Reading a nanobody interface with a carrier domain protein

A lone tryptophan, set in a loop beside a hydrophobic patch, marks this site on the target, a carrier domain-containing protein from Alphaproteobacteria. The binder is a 126-residue nanobody with binding loops CDR1, CDR2 and CDR3. Every structure and binding effect described here is computed, not measured.

Target sequence: MQPDAIYPQLGEIFREVFADPSLVITPDTKSSDISGWDSGRMIELIVAAETEFGIRFTTRDVDGMAKVADFVRLIAQKTGSAP

Starting nanobody: EVQLLESGGGLVQPGGSLRLSCAASGFTSLFAVLSWVRQAPGKGPEWVSGIHESNGNTYYADSVQGRFTISRDNSKNTLYLQMNSLRAEDTAVYYCARSIFVLDDSGKEKEEVISRGQGTLVTVSS

The two are predicted to dock like this:
């Protein structure tokens, strides 16, 4: 799946999880840029992305996500080249 | 690679206080958080406290709630653990850790430690 198709879908996930219809993600978005970032919402983001895109993340995958661009890159990899 | 370096451990009497520091460099992460984990002699690791980067929300194990305070200095990328009203059972090696939150098999939140430093020894003894 191409990144330019992933960003809109991931953006909807972020808006739902944080209950903020005005929230916009960019490639450089970090956890410090978003109000209400907590353990429950971190888990919700990962689970929602796994469900929406039909993929699974390892602990190593999650640890390596410094910003939203890394999240999208991993989604693209797992949806584009997953056997 | 992320480096985690703890300091501030030592010998303290019961009822005393101690402040631990953790220098954490070379990363930012959406999902990983910094936390304190301890391991008492002959026991398994015990999660103590954690803090989120973005909003400063803090979490504490029941055994330390009200006595320990986690904090950080964003300008210095330094994590602190202020330990007050120390007890003999707080004796342990304290580790600064990089962790993520996951769900366990029963659907409860659980912190998984990804990496930790070498630790700093805290001994609470009269």
């Amino acid at each position: 799946m191409q990144p330019d198709a992933i960003y809109p879908q991931l953006g909807e996930i972020f808006r739902e999880v944080f209950a903020d219809p005005s929230l916009v993600i960019t490639p450089d978005t970090k956890s410090s840029d978003i109000s209400g970032w907590d353990s429950g919402r971190m888990i919700e983001l990962i689970v929602a992305a796994e469900t929406e895109f039909g993929i699974r993340f390892t602990t190593r995958d999650v640890d390596g996500m410094a910003k939203v661009a890394d999240f999208v890159r991993l989604i693209a990899q797992k949806t584009g080249s997953a056997p | 690679e992320v480096q985690l370096l703890e300091s501030g451990g030592g010998l303290v009497q019961p009822g005393g206080s101690l402040r631990l520091s953790c220098a954490a460099s070379g990363f930012t992460s959406l999902f990983a958080v910094l936390s304190w984990v301890r391991q008492a002699p002959g026991k398994g690791p015990e999660w103590v406290s954690g803090i989120h980067e973005s909003n400063g929300n803090t979490y504490y194990a029941d055994s330390v709630q009200g006595r320990f305070t986690i904090s950080r200095d964003n300008s210095k990328n330094t994590l602190y653990l202020q330990m007050n009203s120390l007890r003999a059972e707080d004796t342990a090696v304290y580790y600064c850790a990089r962790s993520i939150f996951v769900l366990d098999d029963s659907g409860k939140e659980k912190e998984e430690v990804i990496s930790r430093g070498q630790g700093t020894l805290v001994t609470v003894s009269s």

Residues are numbered sequentially along each chain, not by an antibody scheme. Each variant is made from, and compared with, the best design so far, called the reference.

In the model, does Phe31→Ile in CDR1 tighten or loosen the complex?

Result: It loosens the modelled complex greatly. Phe31 nestles among the target's Trp37, Met42, Leu45, Ile46, Val62, Met65 and Phe71, whereas the variant has no reliable placement. Isoleucine is also hydrophobic, but probably cannot fill the space of a flat ring.

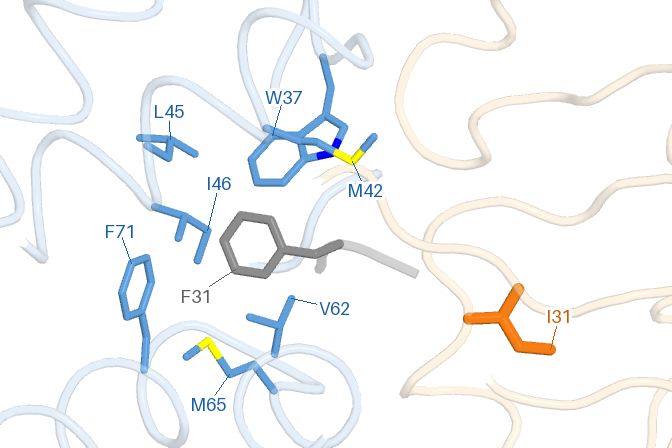
Phe31→Ile overlaid on the reference pose, with the old side chain gray, the new one orange and target residues, including Trp37, Met42 and Phe71, blue. Each close-up shows one of several predicted models, with close polar atoms joined by dashes; some don't hold up in repeat predictions, and the text doesn't count them.

What would you expect from Thr28→Val in CDR1?

Result: Expect roughly unchanged binding. Either side chain only grazes the target's Ala66, so the hydroxyl seems to matter little. The reference keeps threonine.

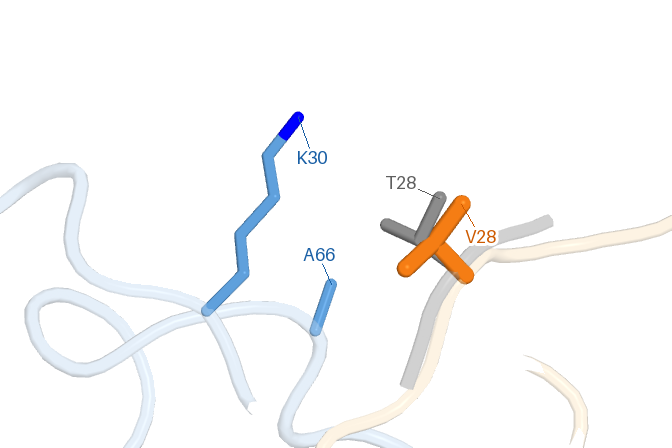
Thr28→Val with target Lys30 and Ala66.

Is the Phe31→Tyr version predicted to bind better than the reference?

Result: No, it is predicted to bind far more poorly. The model cannot dock it with confidence. The added hydroxyl may be hard to bury among the nonpolar target side chains that surround Phe31.

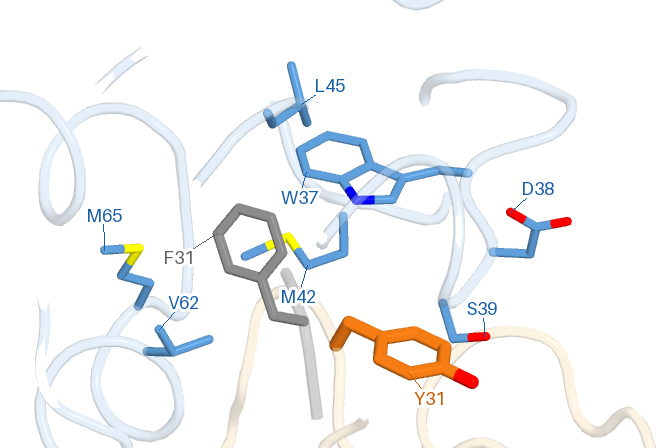
Phe31→Tyr with target Trp37, Met42, Leu45 and Met65.

Is Phe31→Thr better, worse or the same for predicted binding?

Result: Far worse. No dependable complex emerges. Small, polar threonine presumably leaves much of the hydrophobic patch uncovered.

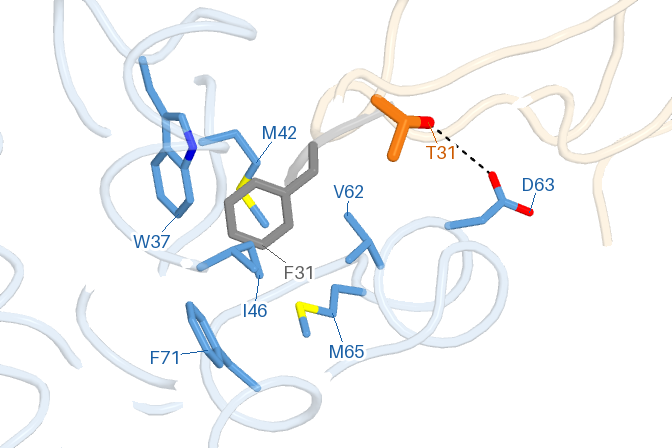
Phe31→Thr with target Trp37, Met42, Val62 and Phe71.

Does Ile114→Leu in CDR3 tighten or loosen the modelled complex?

Result: Neither; it is about the same. Both isomers rest against the target's Asp63, suggesting that either shape serves at this size. Isoleucine stays.

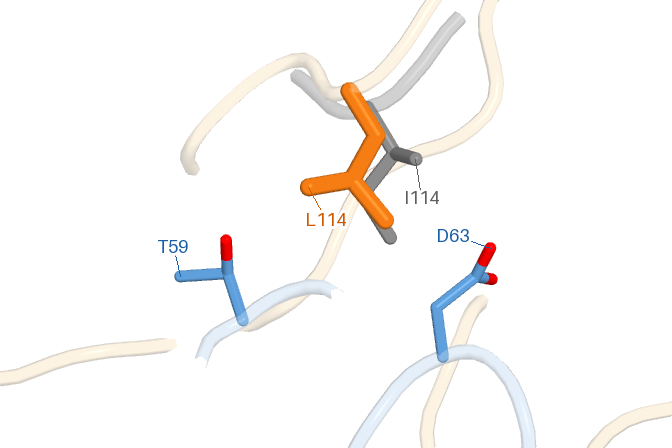
Ile114→Leu with target Thr59 and Asp63.

What would you expect if Ser99→Thr were applied to CDR3?

Result: Expect stronger binding; this variant becomes the reference. Neither residue holds a steady contact with the target. Elsewhere, binder Tyr59 gains packing against target Ser39, while binder Arg98 loses its packing against target Asp63. The extra methyl group may act indirectly, by adjusting the loop's shape.

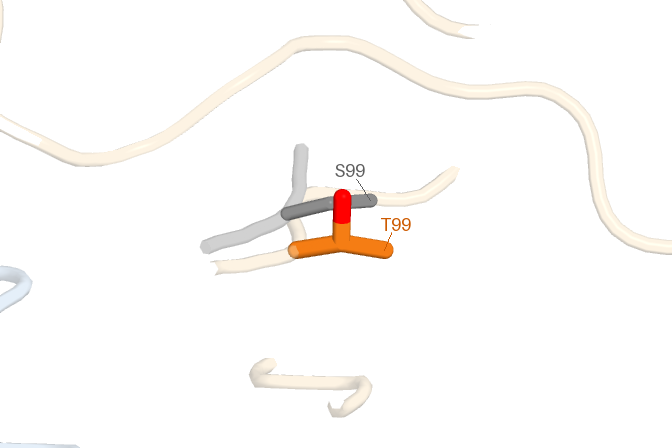
Ser99→Thr, with no target residue near enough to draw.

Does Glu109→Arg in CDR3 make a better binder in the model?

Result: Yes, predicted binding improves, and the substitution is carried forward. Arginine keeps the hydrogen bond to target Ser39 but gives up glutamate's contact with target Ile43. A positive charge may suit the neighbourhood of the target's Asp38, although no new salt bridge appears.

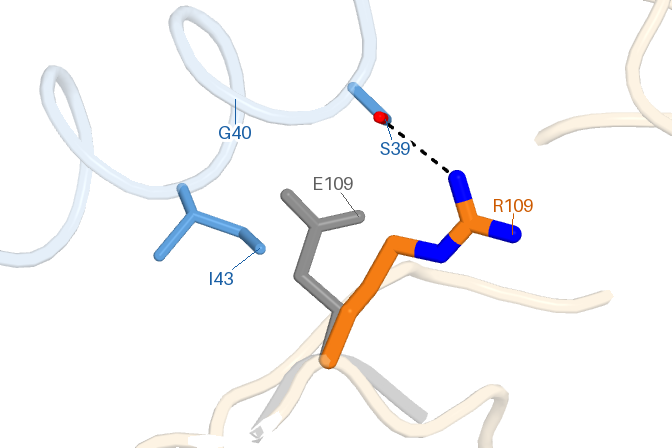
Glu109→Arg with target Ser39, Gly40 and Ile43.

Is Ile100→Phe in CDR3 better, worse or the same as the reference?

Result: Worse in predicted binding, so the reference stands. Phenylalanine meets the target's Thr59 and Val62, as isoleucine does, but binder Glu112 loses contact with Thr59. This loop may have trouble accommodating the larger ring.

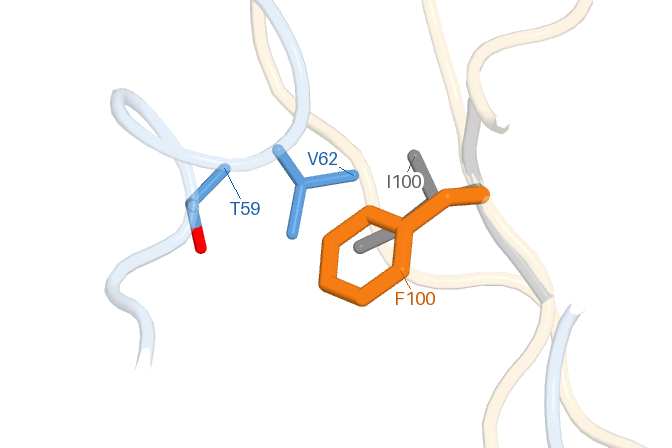
Ile100→Phe with target Thr59 and Val62.

In the model, does Phe31→Ile/Asn55→Ile tighten or loosen the complex?

Result: It loosens the modelled complex sharply, leaving no trustworthy arrangement. In the reference, Phe31 covers the hydrophobic patch and Asn55 in CDR2 hydrogen-bonds to the backbone of target Trp37. Isoleucine's side chain cannot make that bond, but Phe31→Ile is already very damaging alone, so the effect at position 55 is unknown.

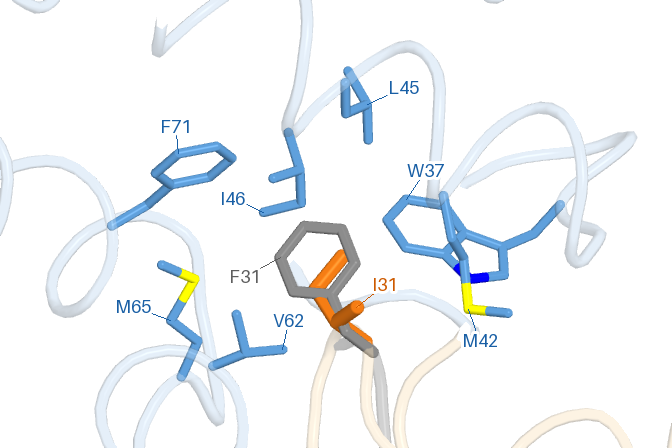
Phe31→Ile with target Trp37, Met42, Ile46 and Phe71.

What would you expect from Ile100→Phe/Glu111→Gly, both in CDR3?

Result: Expect stronger binding; both substitutions enter the reference. Phe100 again lies against target Thr59 and Val62, and binder Glu112 again loses Thr59, but binder Thr28 now settles against target Ala66. Position 111 has no lasting target contact before or after. Since Ile100→Phe alone does worse, glycine appears to tip the balance, perhaps by letting the loop bend around the ring. Its effect without Phe100 is untested.

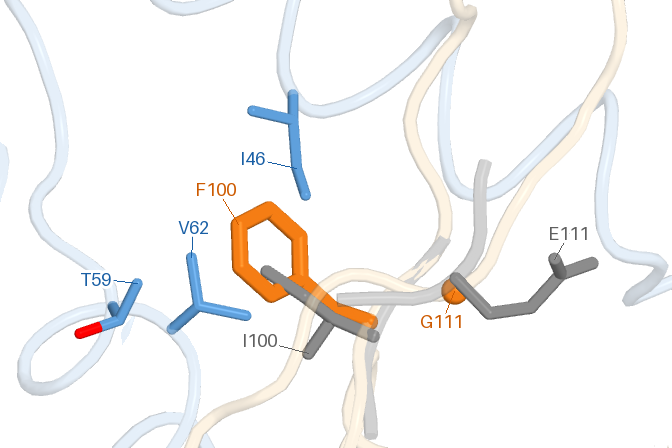
Ile100→Phe/Glu111→Gly with target Ile46, Thr59 and Val62.

Is the version with Phe101→His in CDR3 predicted to be a better binder?

Result: No, a far poorer one by prediction. Phe101 covers the target's Ser39, Met42 and Ile43 along a helix, while the variant's placement is uncertain. A smaller, more polar ring probably matches this largely nonpolar surface badly.

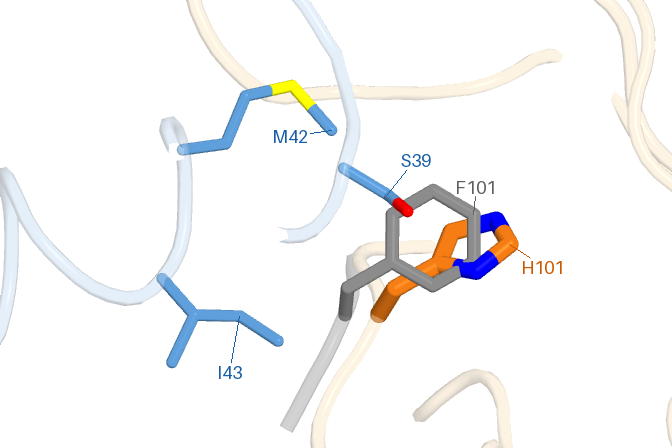
Phe101→His with target Ser39, Met42 and Ile43.

Is Leu30→Asn in CDR1 better, worse or the same for computed binding?

Result: Much worse, with no convincing docked structure. Leu30 touches the target's Lys30, Ser31, Trp37, Met65, Ala66, Lys67 and Phe71, and its backbone hydrogen-bonds to Trp37 and Met65. Asparagine is similar in size, so the likely problem is burying a polar amide there.

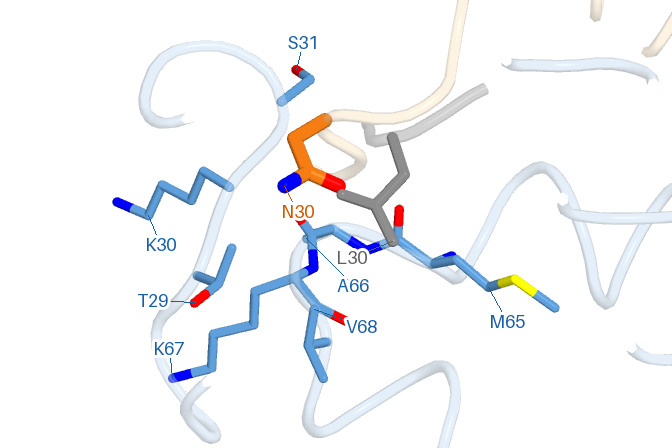
Leu30→Asn overlaid on the reference pose, with target Lys30, Ser31, Met65 and Lys67.

Does Phe31→Met/His52→Tyr tighten or loosen the modelled complex?

Result: It loosens it greatly. The reference's Phe31 and its CDR2 residue His52 both touch target Met42, but the variant cannot be placed reliably. Flexible methionine may replace the ring poorly, or tyrosine may crowd the interface; the two effects cannot be separated.

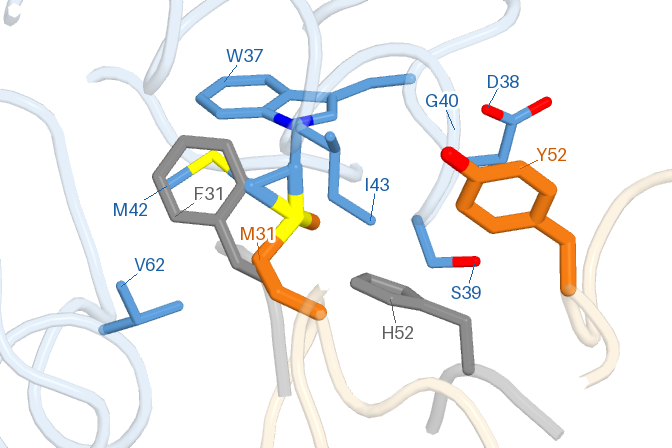
Phe31→Met/His52→Tyr with target Trp37, Ser39, Met42 and Val62.

What would you expect if Arg109→Pro were applied to CDR3?

Result: Expect much weaker binding. Arg109 hydrogen-bonds to target Ser39, and the variant yields no credible complex. Proline lacks the polar side chain that both glutamate and arginine offer here, and its rigid backbone may also distort the loop.

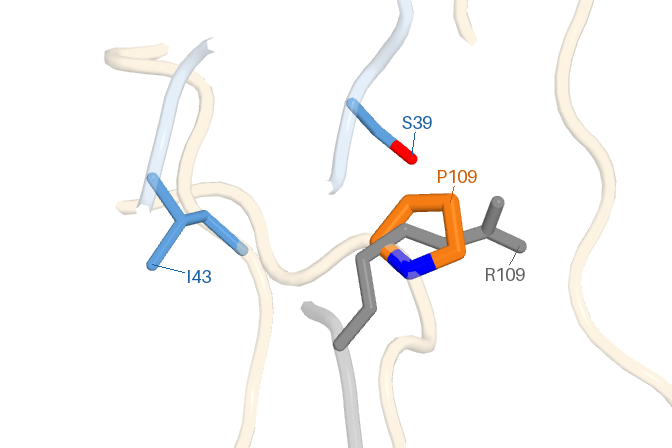
Arg109→Pro overlaid on the reference pose, with target Ser39 and Ile43.

Does Val102→Met in CDR3 give a better predicted binder?

Result: No, predicted binding is far poorer. Either residue only brushes target Ile43. Binder Ser54 gains contact with target Ser32 and binder Arg109 with Ile43, while binder Thr28 loses its packing against target Ala66. These shifts do not explain so large a drop.

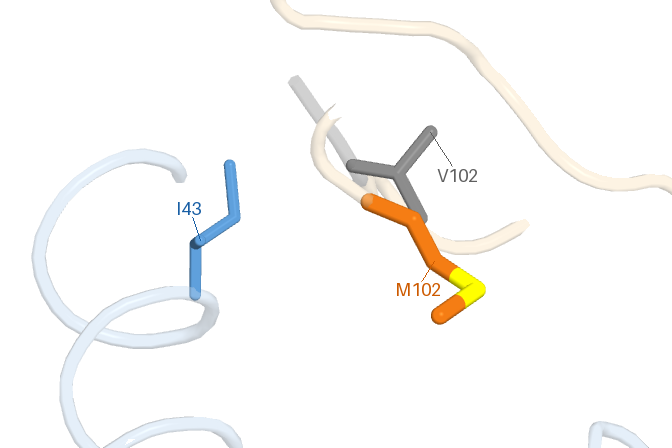
Val102→Met with target Ile43.

Is Ile114→Val better, worse or the same as the reference?

Result: Far worse in predicted binding. Valine still touches target Asp63, so the contacts offer no clear cause. Given that leucine is tolerated in an earlier reference, side-chain bulk may matter here, possibly to support CDR3.

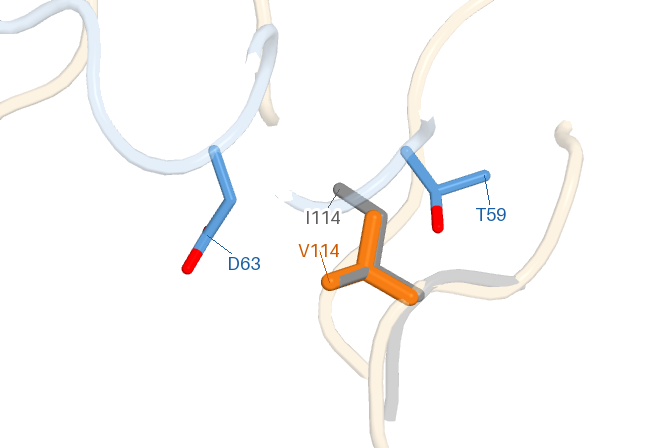
Ile114→Val with target Thr59 and Asp63.

The best design overall is Ser99→Thr/Ile100→Phe/Glu109→Arg/Glu111→Gly. It is predicted to bind far better than the starting nanobody, and its interface is modelled with confidence.

Final sequence: EVQLLESGGGLVQPGGSLRLSCAASGFTSLFAVLSWVRQAPGKGPEWVSGIHESNGNTYYADSVQGRFTISRDNSKNTLYLQMNSLRAEDTAVYYCARTFFVLDDSGKRKGEVISRGQGTLVTVSS

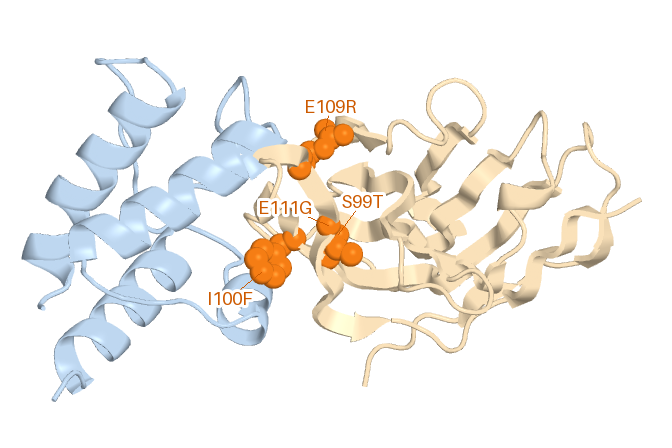
The whole final complex, with the target pale blue, the binder pale orange and side chains that differ from the start as orange spheres.

The predictions favor a binder that covers this target's nonpolar surface with closely fitting side chains. On the binder, that means Leu30 beside the target's Trp37 and Met65, Phe31 in the hydrophobic patch, and Phe101 against the target's Met42 and Ile43.

Around this core, the favored design has Asn55 and Asn57 hydrogen-bonding to the backbone of target Trp37, Arg98 forming a salt bridge with target Asp63, and Arg109 hydrogen-bonding to target Ser39. Within CDR3, the predictions also prefer threonine at 99, a residue the size of isoleucine or leucine at 114, and phenylalanine at 100 when glycine accompanies it at 111.

They disfavor smaller or more polar replacements for the binder's Phe31 and Phe101, a polar amide at 30, proline at 109, methionine at 102 and valine at 114. CDR3 positions with little or no target contact also deserve care, since they can move predicted binding in either direction.